# Fitting a nanobody to a halobacterial output domain

The surface this nanobody covers combines helices, a strand and loops, with hydrophobic side chains lying beside charged ones. It belongs to a halobacterial output domain-containing protein from Natronoarchaeum. Every structure and binding outcome here comes from computation, not experiment.

Target sequence: MSDGSDDRDTGRRFTFDPDEQPSTVVTEAVAEVRDLEQDELPPLYDAIDGDRLDDVVRSDDPLPAGEPVRVRFRYAGCEITVTSHGAITVSEVDSDDDR

Starting nanobody: QVQLVESGGGLVQAGGSLRLSCAASGNSLSILEAGWYRQTPGSQRELVATIIFLGPNYAGNTNYVDSVKGRFTISGDNAKNTVYLQMSSLKPEDTAVYYCNLFLKNLDTGTKAYYWGQGTQVTVSS

Computed backbone of the complex, before any changes:
Amino acid sequence: MSDGSDDRDTGRRFTFDPDEQPSTVVTEAVAEVRDLEQDELPPLYDAIDGDRLDDVVRSDDPLPAGEPVRVRFRYAGCEITVTSHGAITVSEVDSDDDR
Amino acid sequence: QVQLVESGGGLVQAGGSLRLSCAASGNSLSILEAGWYRQTPGSQRELVATIIFLGPNYAGNTNYVDSVKGRFTISGDNAKNTVYLQMSSLKPEDTAVYYCNLFLKNLDTGTKAYYWGQGTQVTVSS
């Protein structure tokens, strides 16, 4: 499943089902992308409140101007995007971007 | 019963400023997401700005329609269950009825729903 070594800038795509919590899938996805165990990751709450993420991402009400990016944040060396339609993108952040 | 009260609209000259407020009345409420929309007669309601509240230490995800970027700022005060739209450098094109839309969680029941305000008129004269 984890194959984050192919392209450093290419995001890995994950999904969550209606009965899954986005916060749980985020930590699983980041562990997969980073090739780490979940207990090796920092707590999600250092970056965002996972309960609030789970509450807000389940919204189905479409915006009149289309489908904006719902939530974007950094966590455990990754850039994460979560949308209200069950999509999660995880990209490793280049920690050596100055070099 | 949840009610949303918008305020702060009115008549202002071009180049002026207004601050809109939208307060949710009710016990045990938390704002998860908020938005301001505007509408002119004969048109569909247009998104103006949104904000998502992801915790006390997280700067909310904000989004703005291009025509208001740099001029309008959406913000919130979760302690007062209130969201704001600070409007600066107003133009006649900003004239519209402004509506707030709140995604609220009832902390006692866990129920989440969207609520719309009744609208407040903003009129910008040249």
């Amino acid at each position: 499943m984890s194959d984050g070594s192919d392209d450093r800038d290419t995001g890995r795509r994950f999904t969550f089902d209606p009965d899954e919590q986005p916060s749980t899938v985020v930590t699983e996805a980041v562990a997969e992308v980073r090739d780490l165990e979940q207990d090796e990751l920092p707590p999600l709450y250092d970056a965002i409140d996972g309960d609030r993420l789970d509450d807000v991402v389940r919204s189905d009400d479409p915006l009149p101007a289309g489908e904006p990016v719902r939530v974007r944040f950094r966590y455990a060396g990754c850039e994460i995007t979560v949308t209200s339609h069950g999509a999660i993108t995880v990209s490793e952040v280049d920690s050596d971007d100055d070099r | 019963q949840v009610q949303l009260v918008e305020s702060g609209g009115g008549l202002v000259q071009a180049g002026g400023s207004l601050r809109l407020s939208c307060a949710a009345s009710g016990n045990s409420l938390s704002i998860l997401e908020a938005g301001w929309y505007r509408q002119t007669p004969g048109s569909q309601r247009e998104l103006v700005a949104t904000i998502i509240f992801l915790g006390p230490n997280y700067a909310g995800n904000t989004n703005y329609v291009d025509s208001v970027k740099g001029r309008f700022t959406i913000s919130g005060d979760n302690a007062k269950n209130t969201v704001y739209l600070q409007m600066s450098s107003l133009k006649p094109e900003d004239t519209a009825v402004y509506y707030c839309n709140l995604f609220l969680k009832n902390l006692d029941t866990g129920t989440k729903a969207y609520y719309w305000g009744q609208g407040t008129q903003v009129t910008v004269s040249s």

Numbering is sequential along each chain rather than following an antibody scheme. Target residues are labelled as such; all others are the binder's. Each mutant is built from and compared with the reference, the best design so far.

## L32F/Y58R

Does L32F/Y58R improve or worsen binding?

Prediction: It worsens it greatly.

In the reference, CDR1's L32 rests against target D55 and V56. CDR2's Y58 contacts target I48 and F73 and hydrogen-bonds to the backbone of target R72. The mutant cannot be placed reliably, so neither the added bulk nor the new charge can be singled out.

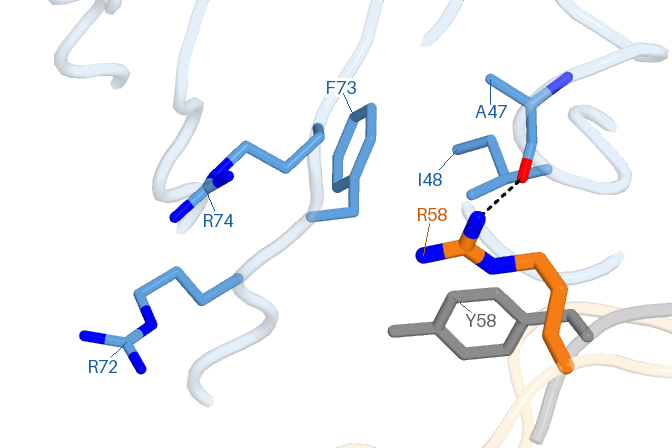
Y58R near target I48, R72 and F73, with the old side chain gray, the new one orange and target residues blue. These views use one predicted model apiece and draw its polar contacts as dashes; some don't hold up in repeat predictions, and the text doesn't count them.

## K105L

Gain, loss or no change from K105L?

Prediction: Loss.

K105 in CDR3 forms a salt bridge with target D55, on a helix. Leucine cannot pair with a carboxylate, which may explain why the modelled complex becomes uncertain.

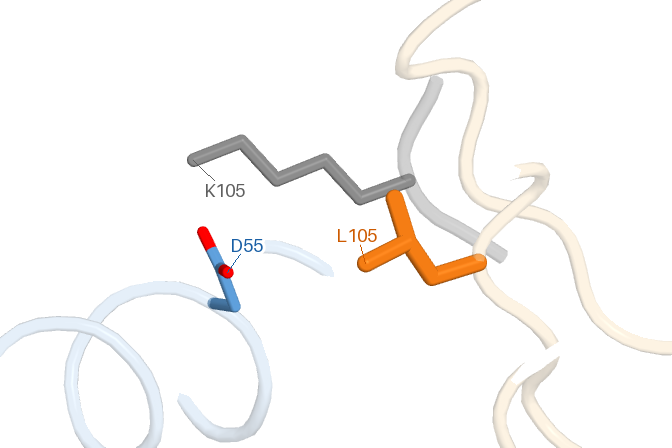
K105L beside target D55.

## G55A

Can you say whether G55A raises binding?

Prediction: It doesn't; it lowers it.

G55 in CDR2 grazes target D49 and R52. Alanine brushes only the latter, and Y58 loses its packing against target I48. The added methyl group may disturb a loop shape that glycine allows.

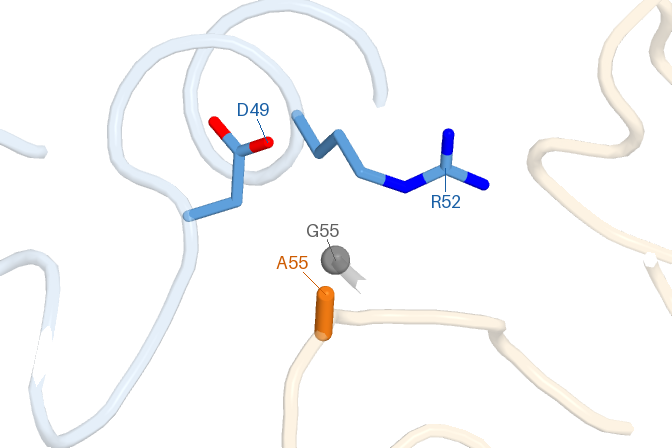
G55A beside target D49 and R52.

## L54Y

Does L54Y weaken or strengthen the binder's grip?

Prediction: It weakens it sharply.

L54 in CDR2 nestles against target I48 and V71, and its backbone hydrogen-bonds to that of target D49. With tyrosine, no dependable pose emerges. The larger, hydroxyl-bearing ring probably fits this hydrophobic spot poorly.

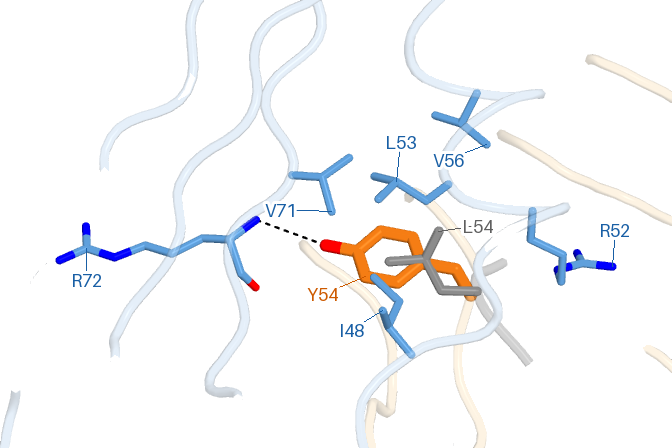
L54Y among target I48, L53, V56 and V71.

## E33W

Is binding better or worse with E33W?

Prediction: Neither; it looks neutral.

E33 in CDR1 only skims target V56, whereas tryptophan lies against target L63 in a loop. The new hydrophobic contact brings no clear benefit, and the reference keeps glutamate.

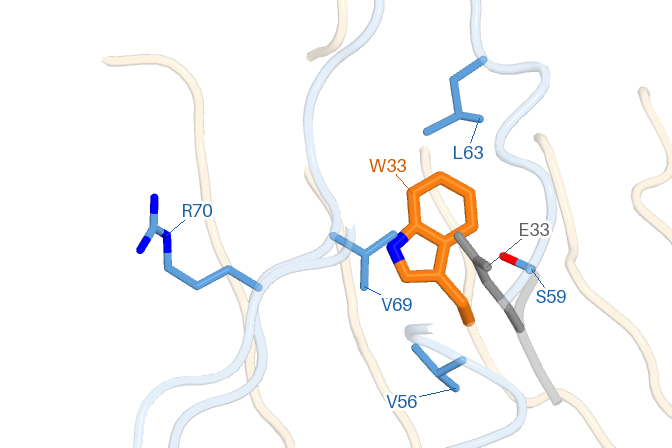
E33W near target V56, S59 and L63.

## L32M/I52V/Y114F

Is L32M/I52V/Y114F a gain, a loss or neither?

Prediction: A loss.

M32 keeps target D55 but trades target V56 for target R52. In CDR2, the shorter V52 holds target V56 and loses target V71. In CDR3, Y114's packing against target D61 fades to a light touch with phenylalanine. K105 also stops packing against target D55. Thinner packing may be the cause, but no change is isolated.

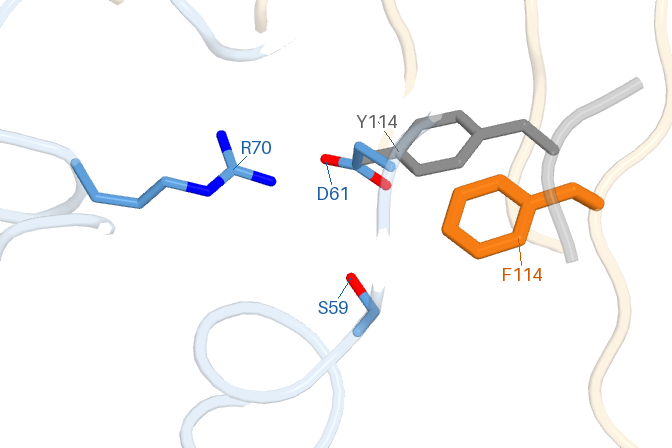
Y114F near target S59 and D61.

## Y58E

Does Y58E raise binding?

Prediction: It doesn't; binding is flat.

Glutamate gives up tyrosine's contacts with target I48, R72 and F73 and makes no lasting replacement. The contacts don't explain this tolerance, which suggests Y58 matters less than it appears to. The change is not kept.

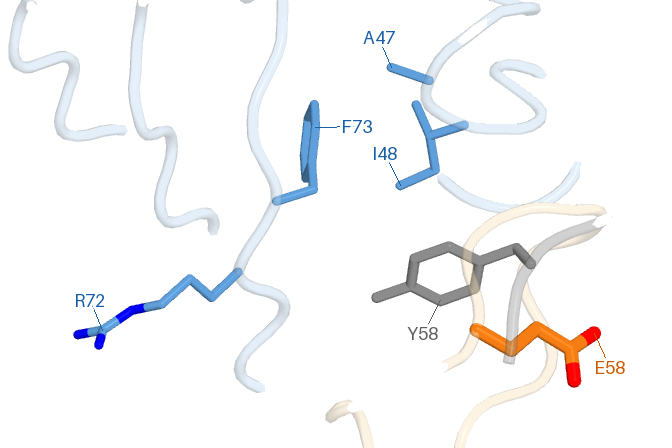
Y58E near target I48, R72 and F73.

## S30N/F53T

Does S30N/F53T loosen or tighten the grip?

Prediction: It loosens it considerably.

Both S30 in CDR1 and F53 in CDR2 hydrogen-bond with target R52, the latter through backbone. The mutant's placement is uncertain. Threonine could in principle keep a backbone bond, so one possibility is that the phenylalanine ring supports the loop's shape.

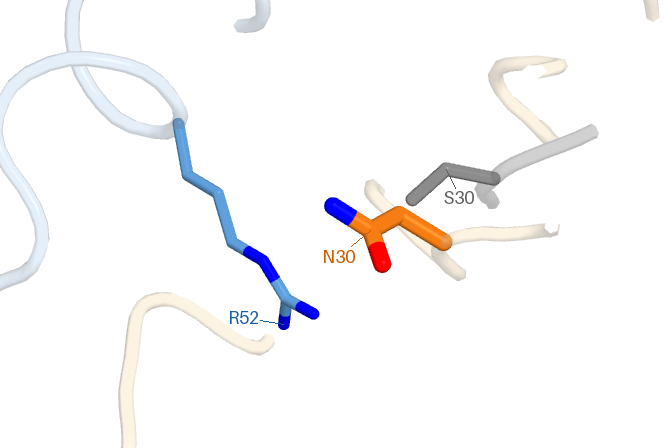
S30N beside target R52.

## F53S/Y58N

Can you tell whether F53S/Y58N improves or worsens binding?

Prediction: It worsens it.

Two CDR2 aromatics, bonded to target R52 and R72 respectively, become small polar residues, and no trustworthy pose results. Because position 58 tolerates glutamate, suspicion leans toward F53S, though it is not tested alone.

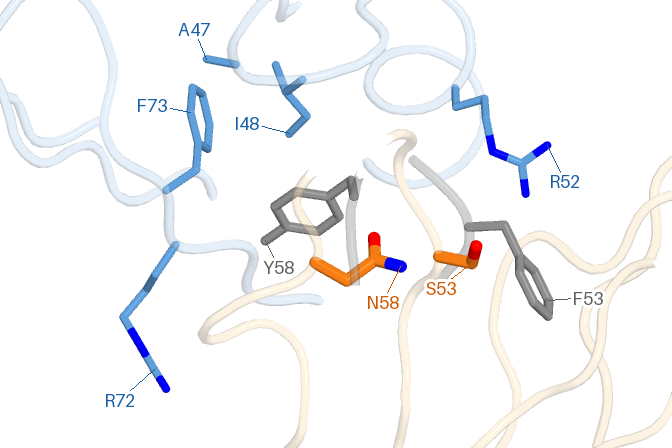
F53S and Y58N near target I48, R52, R72 and F73.

## S30N/Y58N/F103Y

Gain, loss or no change from S30N/Y58N/F103Y?

Prediction: Loss.

N30 preserves the hydrogen bond to target R52. In CDR3, Y103 still leans on target S59 and adds a hydrogen bond to it, while N58 loses tyrosine's contacts. Y58E loses those too without harm, so the contacts leave the decline unexplained.

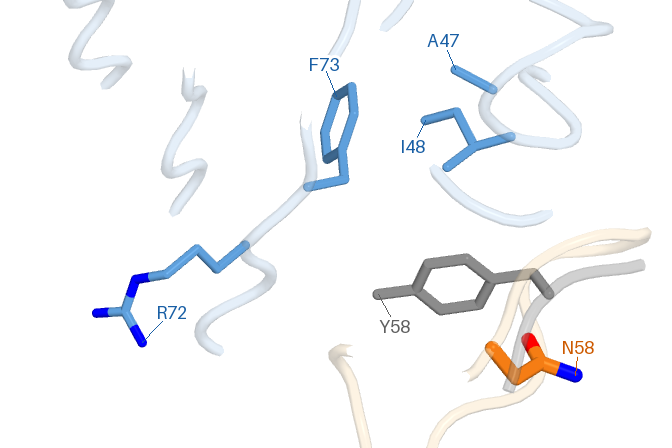
Y58N near target I48, R72 and F73.

## L54D

Would you say L54D raises binding?

Prediction: It doesn't; it lowers it steeply.

Aspartate puts a charge where leucine meets target I48 and V71, and the complex becomes uncertain. Burying a carboxylate among hydrophobic groups is probably costly, especially on an acidic target.

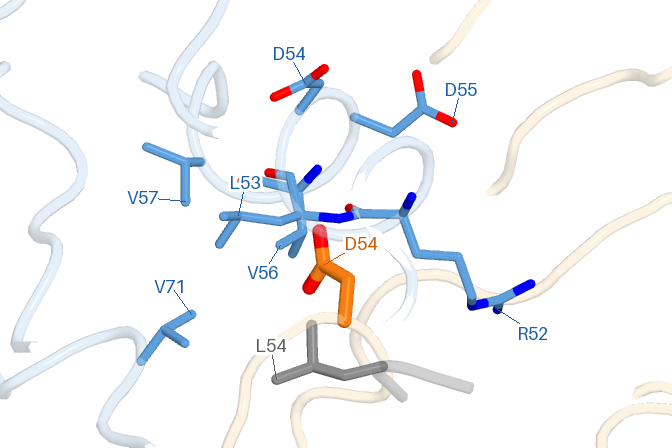
L54D laid onto the reference pose, near target L53, V56 and V71.

## I52E/K105G/K112R

Is the grip weaker or stronger with I52E/K105G/K112R?

Prediction: Much weaker.

I52 contacts target V56 and V71, while both CDR3 lysines form salt bridges with target D55. The mutant lacks a reliable pose. Arginine conserves the charge at 112, so an acid on the hydrophobic patch and the loss of K105 seem likelier causes.

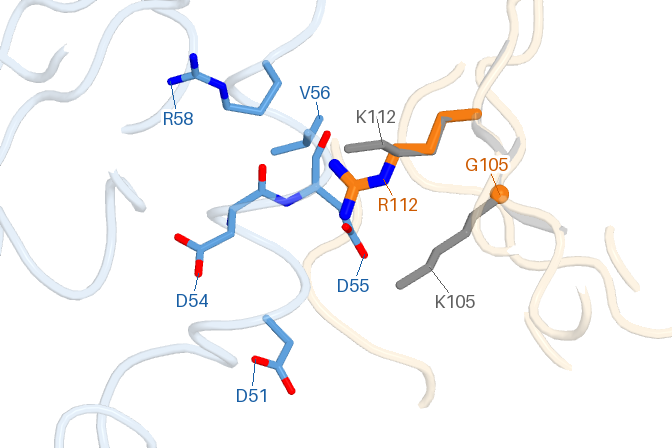
K105G and K112R laid onto the reference pose, near target D54, D55 and R58.

## S30Y/L54P/K105L

Does S30Y/L54P/K105L help or hurt binding?

Prediction: It hurts it badly.

The original residues bond to target R52, D49 and D55 respectively; the mutant cannot be positioned with confidence. K105L is unfavorable alone, and proline, which restricts the backbone and lacks an amide hydrogen, may compound the damage.

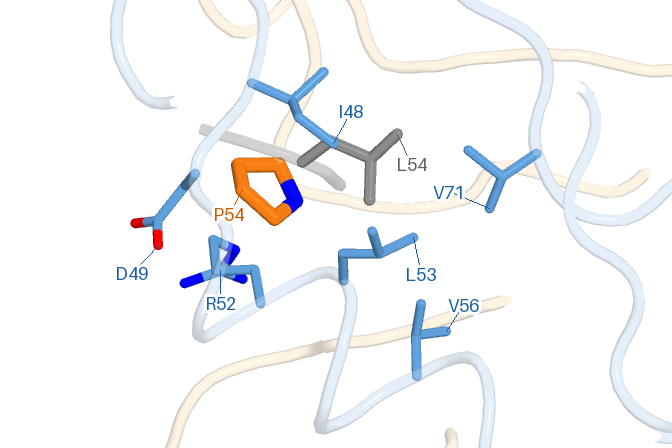
L54P laid onto the reference pose, near target I48, D49 and V71.

## L102F/Y114H

Does L102F/Y114H bring a gain, a loss or no change?

Prediction: A gain.

Like tyrosine, H114 lies against target D61, but it adds a backbone hydrogen bond with that residue and reaches target L63. Position 102, also in CDR3, has no persistent target contact before or after. Closer engagement of the target loop may explain the gain, though F102 could help indirectly. Both changes enter the reference.

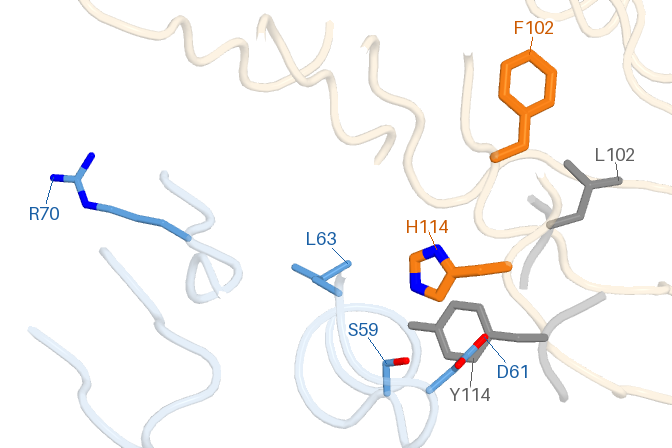
L102F and Y114H, with target S59, D61 and L63.

## N101A

Can you say whether N101A raises binding?

Prediction: It does.

N101 in CDR3 makes no stable target contact, and alanine merely brushes target L63. Elsewhere, E33 and F103 now press against target L63, and framework Y37 hydrogen-bonds to the backbone of target P64. The smaller side chain may let the target loop settle closer. N101A is carried forward.

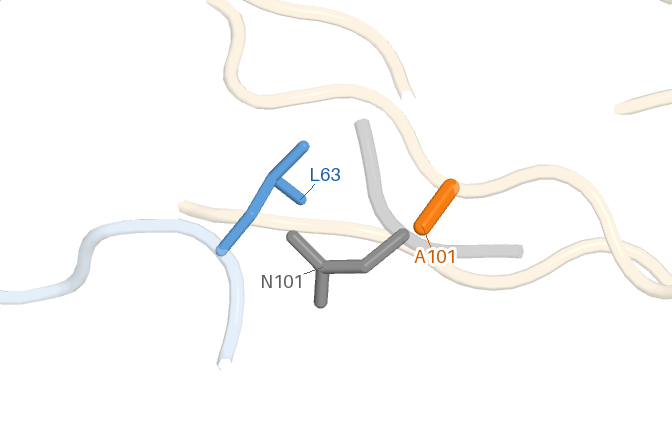
N101A beside target L63.

## E33M/A34G/H114R

Does E33M/A34G/H114R weaken or strengthen the grip?

Prediction: It strengthens it.

M33 keeps glutamate's contact with target L63 and adds target V56 and P62. Its CDR1 neighbor at 34 still only grazes target L63. H114's hydrogen bonds were to target D61 alone; arginine bonds to the backbones of target D61 and P62, and packing shifts from target D61 and L63 to target L63 and P64. Long, flexible side chains may suit this loop, but individual contributions are unresolved. All three changes are kept.

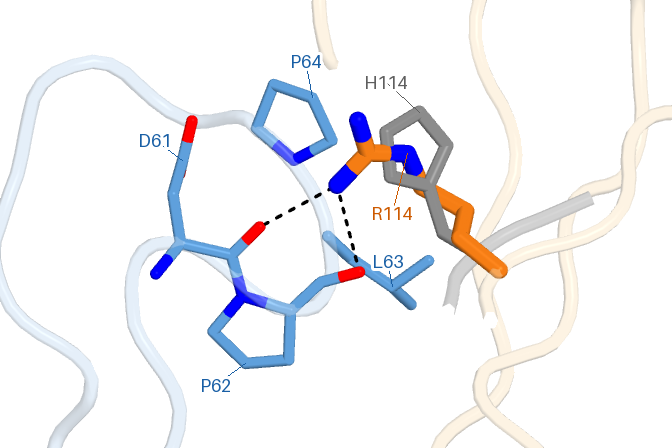
H114R beside target D61, P62, L63 and P64.

## What this target wants

The best design carries E33M/A34G/N101A/L102F/H114R. It is predicted to bind far better than the start, with moderate confidence in the modelled interface.

Final sequence: QVQLVESGGGLVQAGGSLRLSCAASGNSLSILMGGWYRQTPGSQRELVATIIFLGPNYAGNTNYVDSVKGRFTISGDNAKNTVYLQMSSLKPEDTAVYYCAFFLKNLDTGTKARYWGQGTQVTVSS

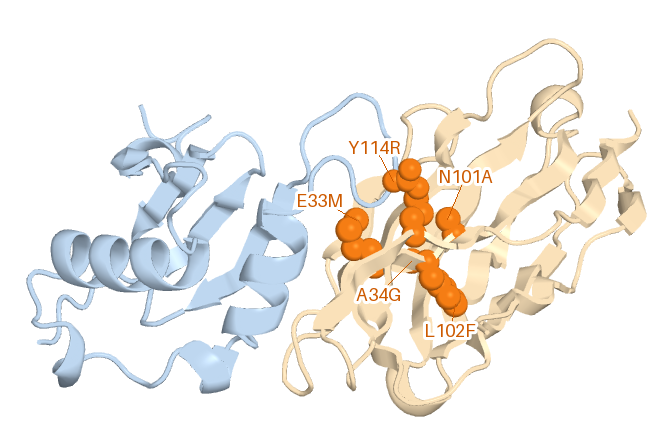
The final complex, with the target pale blue, the binder pale orange and side chains that differ from the start as orange spheres.

The predictions favor keeping leucine at 54 against target I48 and V71, glycine at 55, and lysine at 105 opposite target D55. Keeping S30, L32, I52, F53 and K112 is reasonable, although the evidence comes only from combined changes. Y58 makes good contacts but tolerates glutamate.

The predicted gains gather around the target loop from D61 to P64. They favor a small residue at 101 and, alongside G34 and F102, a flexible hydrophobic side chain at 33 and a hydrogen-bond donor at 114 that reaches the loop's backbone.

The predictions argue against a bulky aromatic or an acid at 54, added bulk at 55, and removing the positive charge at 105.